# A minibinder against a DUF2384 domain-containing protein

The binder covers a surface that draws together three parts of its target, a DUF2384 domain-containing protein from Actinomycetes: an arginine-rich N-terminal segment, a central patch of aromatic residues and loops, and a C-terminal tail ending in tryptophan. Every structure and outcome here is computed, and none is measured.

Target sequence: MARSRQATENVRRALERDHGLLTEAEADALLGDQPRAGLVGVLRDGELRYPGFQCAGAGILSVMAPLLELARANGWDDSNVALWLFSPITSFGGSDRPMDHLDDAKALLAVAKDSFEAEW

Starting binder, 94 residues: GKKRKLGEVDVTVKRKGDDLDVEPELDDKQAKALAKKYKVKVKKLDFDLDAEAEAELDKNGRMFAFIQVEVTFKDGGKETTVTLSQYHKVAANQ

This is the structural model for those sequences.
Amino acid sequence: MARSRQATENVRRALERDHGLLTEAEADALLGDQPRAGLVGVLRDGELRYPGFQCAGAGILSVMAPLLELARANGWDDSNVALWLFSPITSFGGSDRPMDHLDDAKALLAVAKDSFEAEW
Amino acid sequence: GKKRKLGEVDVTVKRKGDDLDVEPELDDKQAKALAKKYKVKVKKLDFDLDAEAEAELDKNGRMFAFIQVEVTFKDGGKETTVTLSQYHKVAANQ
């Protein structure tokens, strides 16, 4: 029989461990004055932190803006999107995470649409 | 609760307040299909089914959950586990 557990803390810890959470100052240093639309932030100890996987070089990955637009249209906050990106999901044919597919915008957004539009 | 699909496994989702209970079902036909899909060798179909959910409320009281089903195929003394998972927004009491 299935049991409820403490939510998602292990996924949060893995996200922090594997990809780092940038502070506001670190994000400022990396991005400068670039628009922050499409940047996912999560709260850590009351402070906003930015998972580093969404950045490539000195910019935000271009898939992030449409991903967040789709999420918001379906009532998903940025923190839920961050957890989704880092959670293993079967939609990719195994235990891959959506974040492992950030280089395939078409496939990622198709899976995101199915995930965000469904309610269980 | 509502019945949902997680790959070949049916999952009934029941929300009780801030807790989430999930009950998996997998018949023999679908279990054989799952074994074939994940290239699990089975001489005699023998499996255990276990599901868990990790749920959290957001600041607006909406529930999101990581739901995982493990299907453990047994073949003699050897076990092979297939894990199916999703992260979903959970419907309010309906």
């Amino acid at each position: 029989m299935a049991r409820s557990r403490q939510a998602t803390e292990n996924v949060r810890r893995a996200l922090e461990r594997d990809h780092g959470l940038l502070t506001e100052a670190e994000a400022d240093a990396l991005l400068g004055d670039q628009p922050r639309a499409g940047l996912v932030g999560v709260l850590r100890d009351g402070e906003l932190r930015y998972p580093g996987f969404q950045c490539a070089g000195a910019g935000i990955l271009s898939v992030m803006a449409p991903l967040l637009e789709l999420a918001r249209a379906n009532g998903w906050d940025d923190s839920n999107v961050a957890l989704w990106l880092f959670s293993p999901i079967t939609s990719f044919g195994g235990s891959d995470r959506p974040m492992d597919h950030l280089d395939d915008a078409k496939a990622l957004l198709a899976v995101a649409k199915d995930s965000f539009e469904a309610e269980w | 609760g509502k019945k949902r699909k997680l790959g070949e496994v049916d999952v009934t989702v029941k929300r009780k307040g801030d807790d989430l209970d999930v009950e998996p079902e997998l018949d023999d036909k679908q279990a054989k299909a799952l074994a074939k899909k994940y290239k699990v060798k089975v001489k005699k179909l023998d499996f255990d089914l276990d599901a868990e959910a990790e749920a959290e409320l957001d600041k607006n009281g909406r529930m999101f959950a990581f739901i995982q089903v493990e299907v453990t195929f047994k073949d003699g003394g050897k076990e092979t586990t297939v894990t199916l998972s999703q992260y979903h927004k959970v419907a309010a009491n309906q």

The binder's strand 4 faces the target's N-terminus, while strands 5 and 6 cross the patch around the target's W76 and N80. Side chains from several strands gather around the target's W120. Each design carries substitutions in the binder and is compared with the parent, the best design up to that point.

## The strands near the target's N-terminus

D19Q with A55E seems, in the prediction, not to matter for binding. Neither position, on strands 3 and 4 respectively, holds a lasting contact with the target before or after. The altered charges apparently find no partner, and the starting design remains the parent.

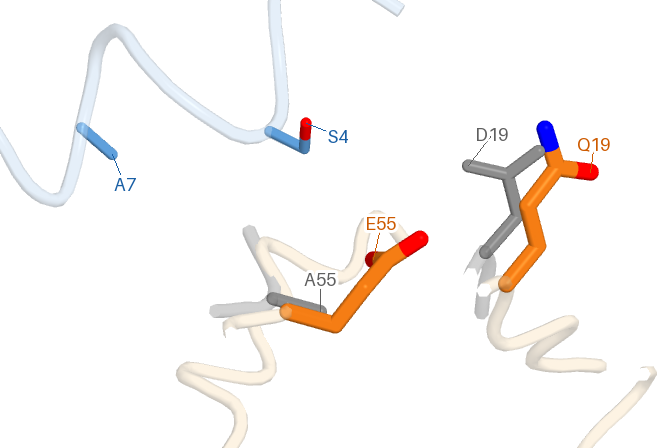
D19Q and A55E near the target's S4 and A7, with old side chains in gray, new ones in orange and target residues in blue. In every panel, a dashed line is a polar contact in that particular model; the description keeps to bonds found in a majority of the models.

L20V is predicted to be affinity-neutral. This strand 3 side chain stays clear of the target as either leucine or valine, so shortening it probably costs the interface nothing. It is not kept.

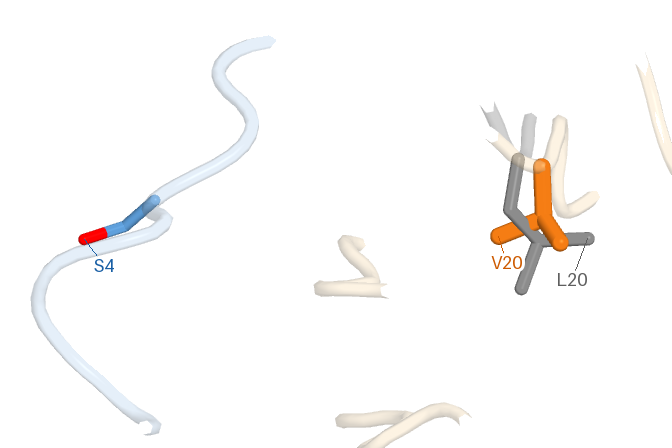
L20V shown with the target's S4.

In a word, the forecast for E52Y with A55T is neutral. On strand 4, E52 gives up salt bridges to the target's R3 and R5, and the tyrosine lies against R3 instead. Position 55 gains a backbone hydrogen bond to the target's R5. The gains and losses may cancel, and the parent stays.

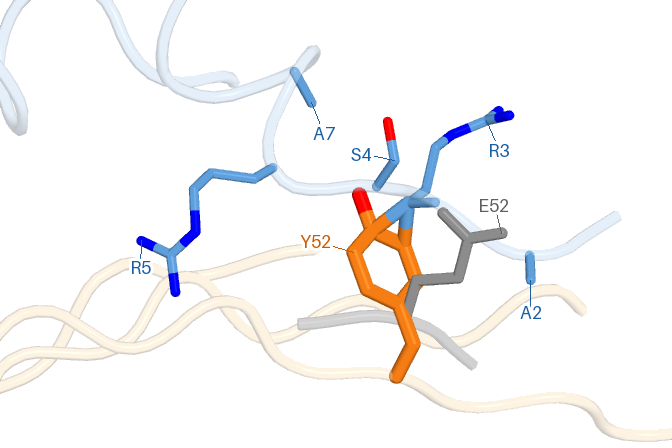
E52Y among the target's R3, S4, R5 and A7.

## The central patch, the tail and their margins

F64V with H88F seems to hurt modelled binding, and the pair is dropped. On strand 5, F64 rests on the target's W76 and N80, whereas valine only grazes N80. On strand 6, phenylalanine keeps the histidine's contact with the target's W120 but cannot make its hydrogen bond. Either loss could be responsible.

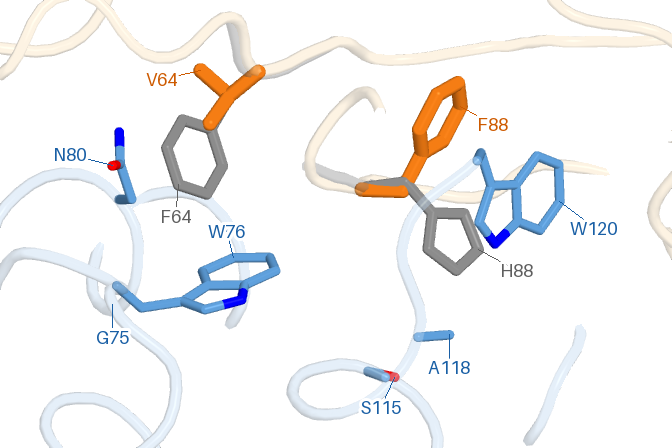
H88F and F64V with the target's W76, N80 and W120.

A51L comes out affinity-neutral in the calculation and is set aside. Neither alanine nor leucine at this strand 4 position engages the target, so the added hydrophobic bulk seems to go unused.

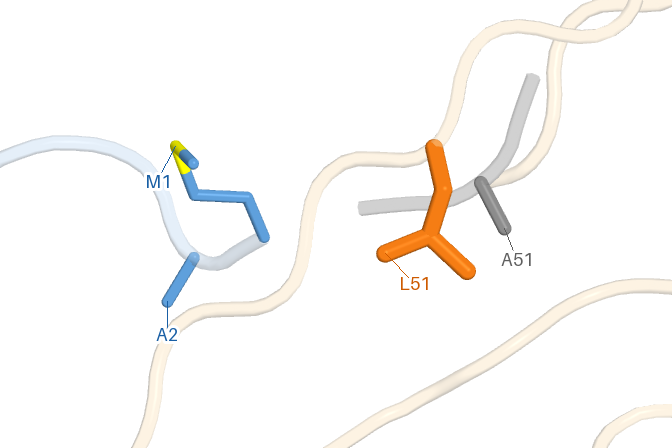
A51L shown with the target's M1 and A2.

I would sum up the prediction for S85A with K89R, both on strand 6, as neutral. Alanine loses the serine's hydrogen bond to the backbone of the target's P88, but the main chain still pairs with the target's T90. Arginine slips off the target's W76 while preserving the lysine's salt bridge to E119 and its bonds to the backbone of N74 and W120. Most of the chemistry survives, and the parent is unchanged.

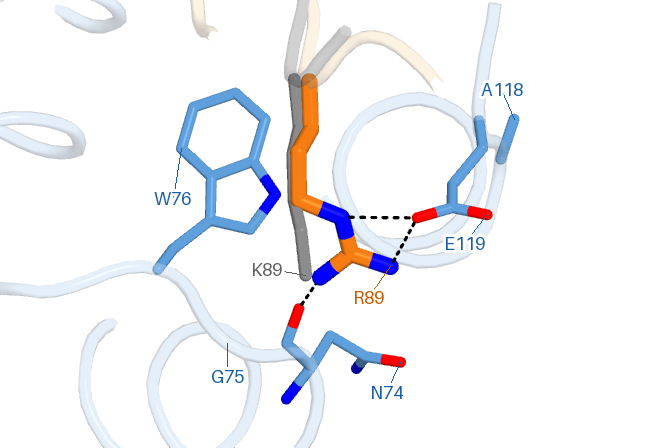
K89R beside the target's N74, W76 and E119.

D21F with E56K appears to make little difference to predicted binding and is not retained. Position 21, on strand 3, is out of contact either way. On strand 4, E56 loses a hydrogen bond to the target's T8 and a salt bridge to R12, and the lysine settles against the target's L83. Tolerance of a charge reversal suggests that this salt bridge is dispensable.

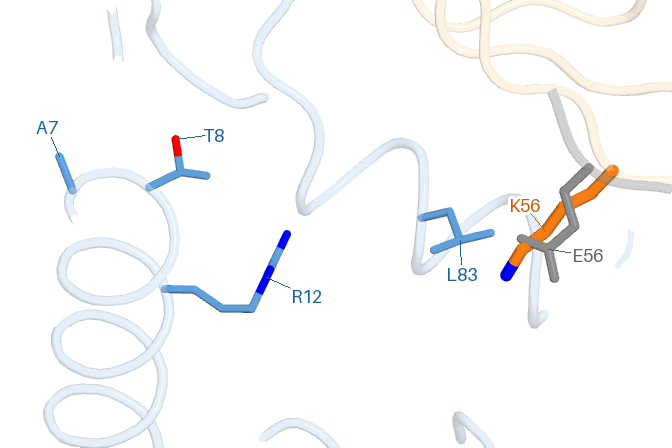
E56K with the target's T8, R12 and L83.

I67V with Q86V is computed to be affinity-reducing. Position 67, on strand 5, still touches the target's W120. On strand 6, Q86 leaves the target's I89 and its hydrogen bond with S91, and the valine meets W120 instead. The binder's R4 and H88 also lose their hydrogen bonds to the tail, so a disturbed fit there may be the cost. Neither substitution is kept.

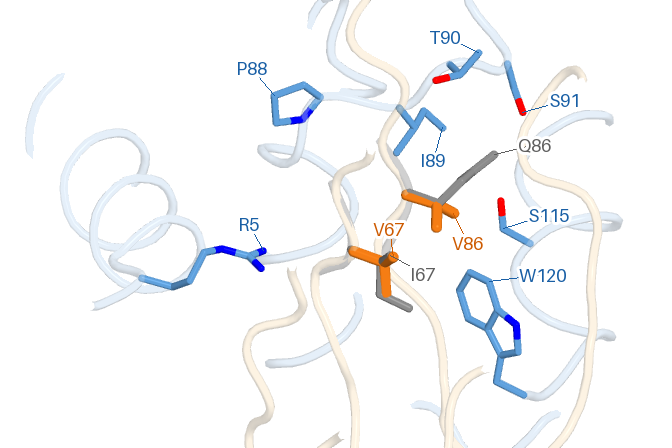
Q86V and I67V with the target's I89, S91 and W120.

The one-word prediction for V22F with F66V is worse. F66, on strand 5, covers the target's S87 and P88, but valine scarcely reaches S87. The new phenylalanine on strand 3 only brushes the target's M1 and A2. Losing the ring at 66 is the likelier cause, though the pair does not isolate it, and the parent stands.

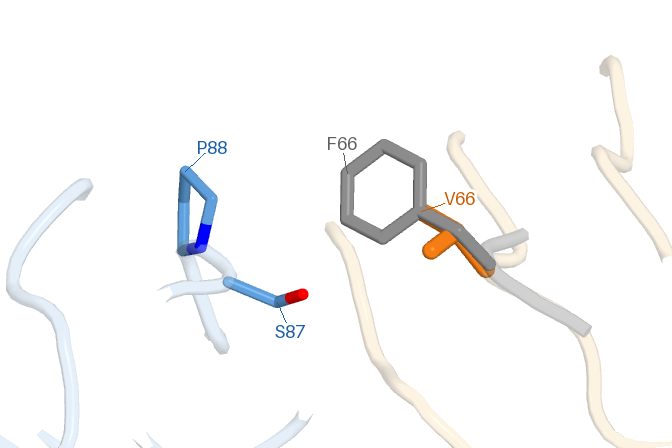
F66V beside the target's S87 and P88.

## The acidic face of strand 4

D58A seems to leave computed binding where it was. Alanine removes a negative charge close to the target's D77 and makes no contact of its own. That repulsion is presumably mild, perhaps because the binder's K59 already pairs with D77. The aspartate stays.

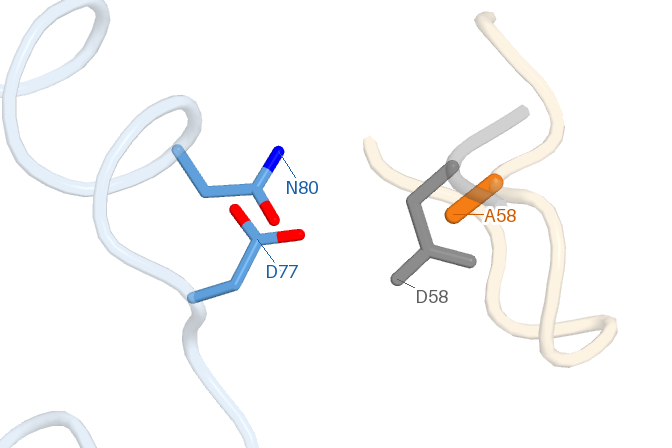
D58A near the target's D77 and N80.

E52W is predicted to be affinity-enhancing and becomes the new parent. The salt bridges to the target's R3 and R5 give way to a tryptophan lying against R3, while the binder's D50 takes up a salt bridge with that arginine. Tyrosine also touched R3 without a net gain, though alongside A55T. The broader indole and the replacement ion pair may be what make the trade worthwhile.

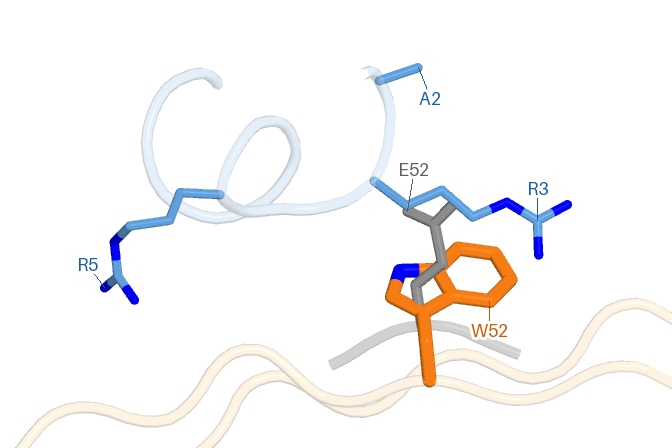
E52W with the target's A2, R3 and R5.

R4Y with E56W is, by prediction, far worse, and is discarded. In the parent, R4 on strand 1 lies against the target's W120 and hydrogen bonds to the backbone of E119, while E56 pairs with the target's R5 and R12. The new design cannot be placed reliably on the target, so there are no new contacts to interpret. Since lysine was tolerated at 56, loss of that acid alone is an unlikely explanation.

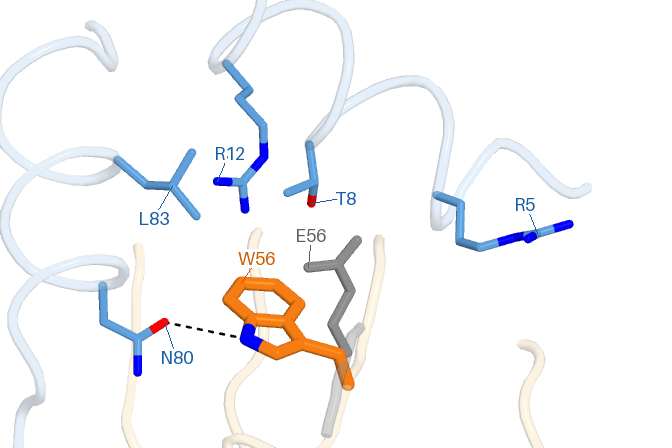
E56W with the target's R5, T8, R12 and L83.

## Strand 6 and its neighbors

S85P seems to hurt predicted binding badly and is not kept. Proline touches the target's P88, but the serine's backbone hydrogen bonds to T90 disappear, as does the salt bridge from the binder's K89 to the target's E119. Proline constrains the backbone and lacks an amide hydrogen, so in this parent it may unseat the strand more widely.

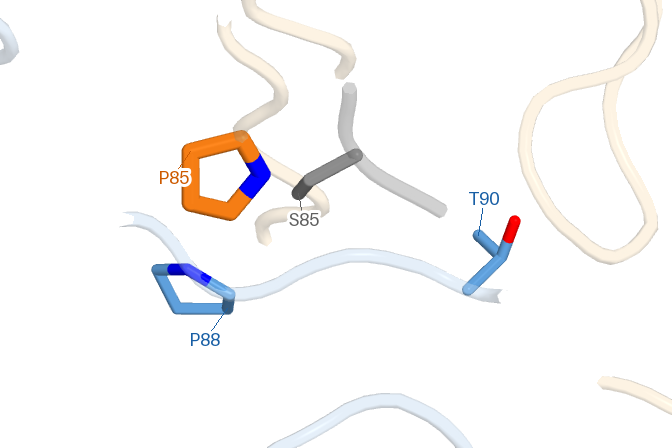
S85P beside the target's P88 and T90.

Y38F with Q86R is expected to be affinity-neutral, so the parent remains. Y38, on helix 1, only skims the target's T90 and G94, and phenylalanine loses even that. Position 86 moves from the target's I89 to W120. The backbone bonds from the binder's S85 to the target's T90 vanish here too, so their loss alone probably does not explain the proline result.

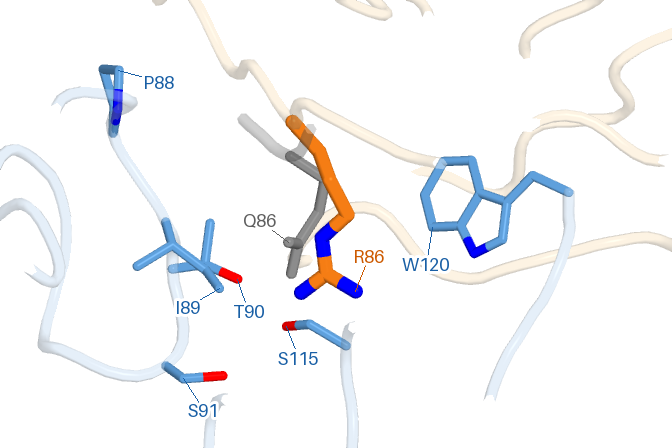
Q86R with the target's I89, T90 and W120.

For F64Y with H88R, the computed verdict in a word is better. Tyrosine keeps the ring against the target's W76 and N80 and adds hydrogen bonds to the backbone of G75 and D77. Arginine gives up the histidine's hydrogen bond to the target's W120, but stays against S115 and W120 and reaches D114 with a salt bridge and a bond to its backbone. Both add plausible polar interactions, and they go forward together as the new parent.

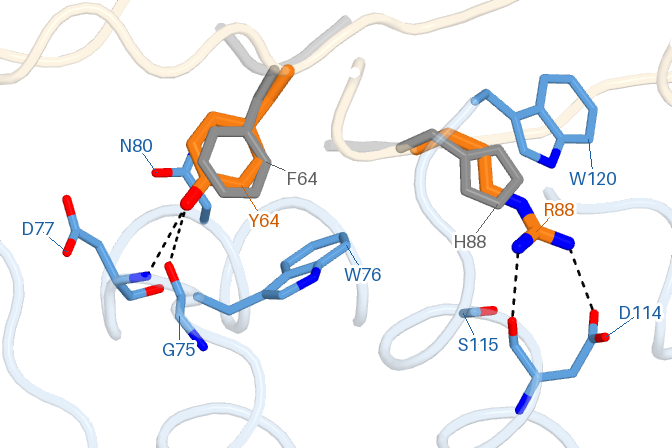
H88R and F64Y with the target's G75, W76, D77, D114 and W120.

## The target's termini and its T90 loop

R4M seems to weaken binding in the model, and arginine is retained. Methionine still lies against the target's W120 but cannot donate the hydrogen bond to the backbone of E119. Because this substitution is made alone, it suggests that the guanidinium group contributes something that hydrophobic contact cannot replace.

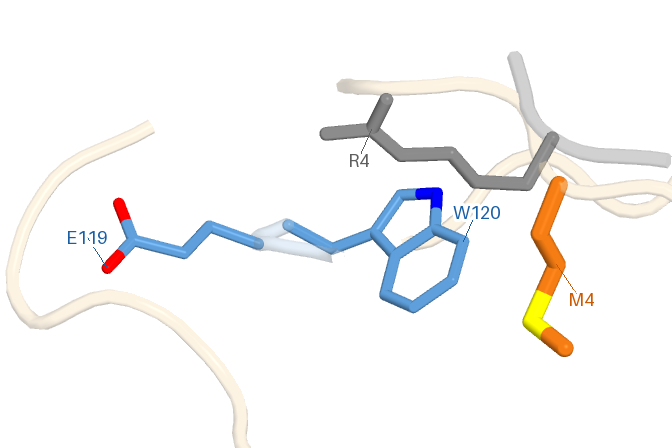
R4M beside the target's E119 and W120.

E54Q with K89L is predicted to be affinity-reducing and is dropped. E54, on strand 4, accepts hydrogen bonds from the target's backbone from R5 through T8 and from the T8 side chain, as an acid does when capping a helix. Glutamine keeps only the bond to R5. Leucine at 89 retains contact with the target's W76 and the backbone pairing with W120, but loses the E119 salt bridge and the bonds to N74 and G75. Either lost charge could account for the result.

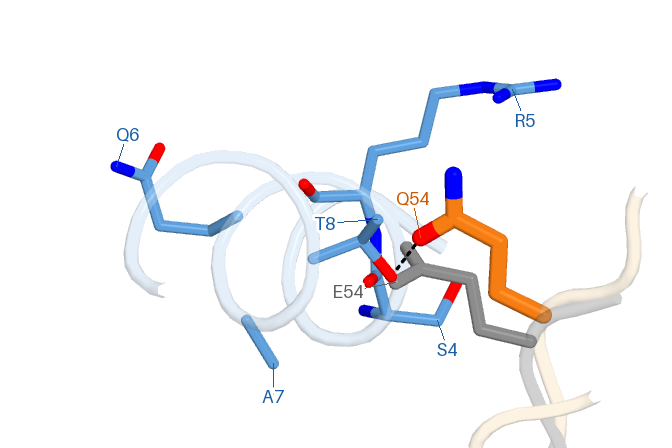
E54Q along the target's R5, Q6, A7 and T8.

My word for the prediction on S85P with R88V is better, and both are kept. Proline loses the serine's bond to the backbone of the target's P88 but nestles against P88, I89 and G94, this time with backbone bonding to T90 preserved. Valine gives up the target's D114 and S115 and keeps W120. The binder's Y38 also gains a hydrogen bond to the backbone of the target's G93. The earlier proline design had F64 and H88, so the changed surroundings may let the strand accommodate the ring, but neither substitution can be credited alone.

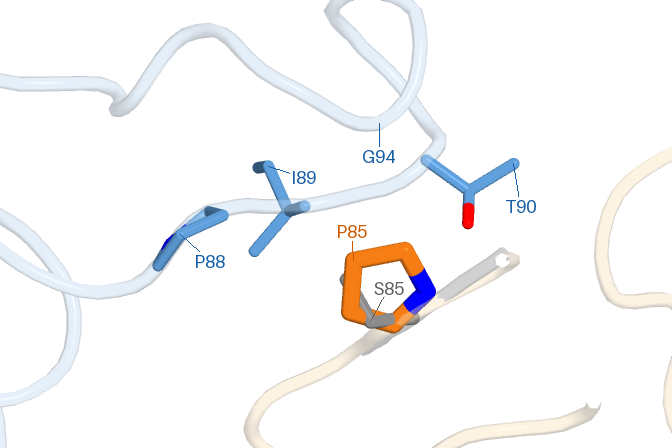
S85P with the target's P88, I89, T90 and G94.

## What the target asks of a binder

This design is the best of the run, predicted to bind far better than the starting one and modelled with a confident interface. Relative to the start, it carries E52W, F64Y, S85P and H88V.

Final binder: GKKRKLGEVDVTVKRKGDDLDVEPELDDKQAKALAKKYKVKVKKLDFDLDAWAEAELDKNGRMYAFIQVEVTFKDGGKETTVTLPQYVKVAANQ

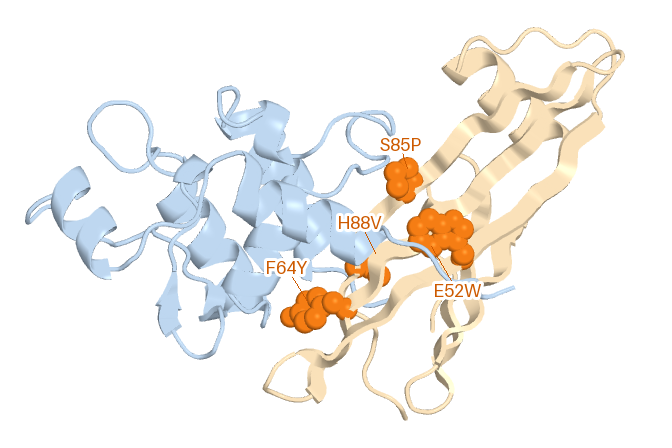
The whole final complex, with the target in pale blue, the binder in pale orange and side chains that differ from the start as orange spheres.

At the target's tail, the predictions favor enclosing W120 with the binder's L6, V11, V13, I67 and V88, together with an arginine at 4 that also bonds to the backbone of E119. Position 89 appears to want a long basic side chain to pair with the target's E119.

Across the central patch they favor aromatic rings: the binder's Y64 against the target's W76 and N80, F66 against S87, and Y87, which was never varied, against W76, N80, L83 and W84. At the target's N-terminus they favor tryptophan at binder position 52 against R3, with D50 supplying the countercharge, and glutamate at 54 capping the helix. Proline at 85 is favored only in the company of Y64 and V88.

The things to avoid are a purely hydrophobic side chain at 4 and, on the evidence of paired substitutions, small side chains at 64 or 66, valines at both 67 and 86, aromatics at both 4 and 56, and uncharged residues at both 54 and 89. The substitutions tried at binder positions 19, 20, 21, 51, 55 and 58 offer little predicted gain.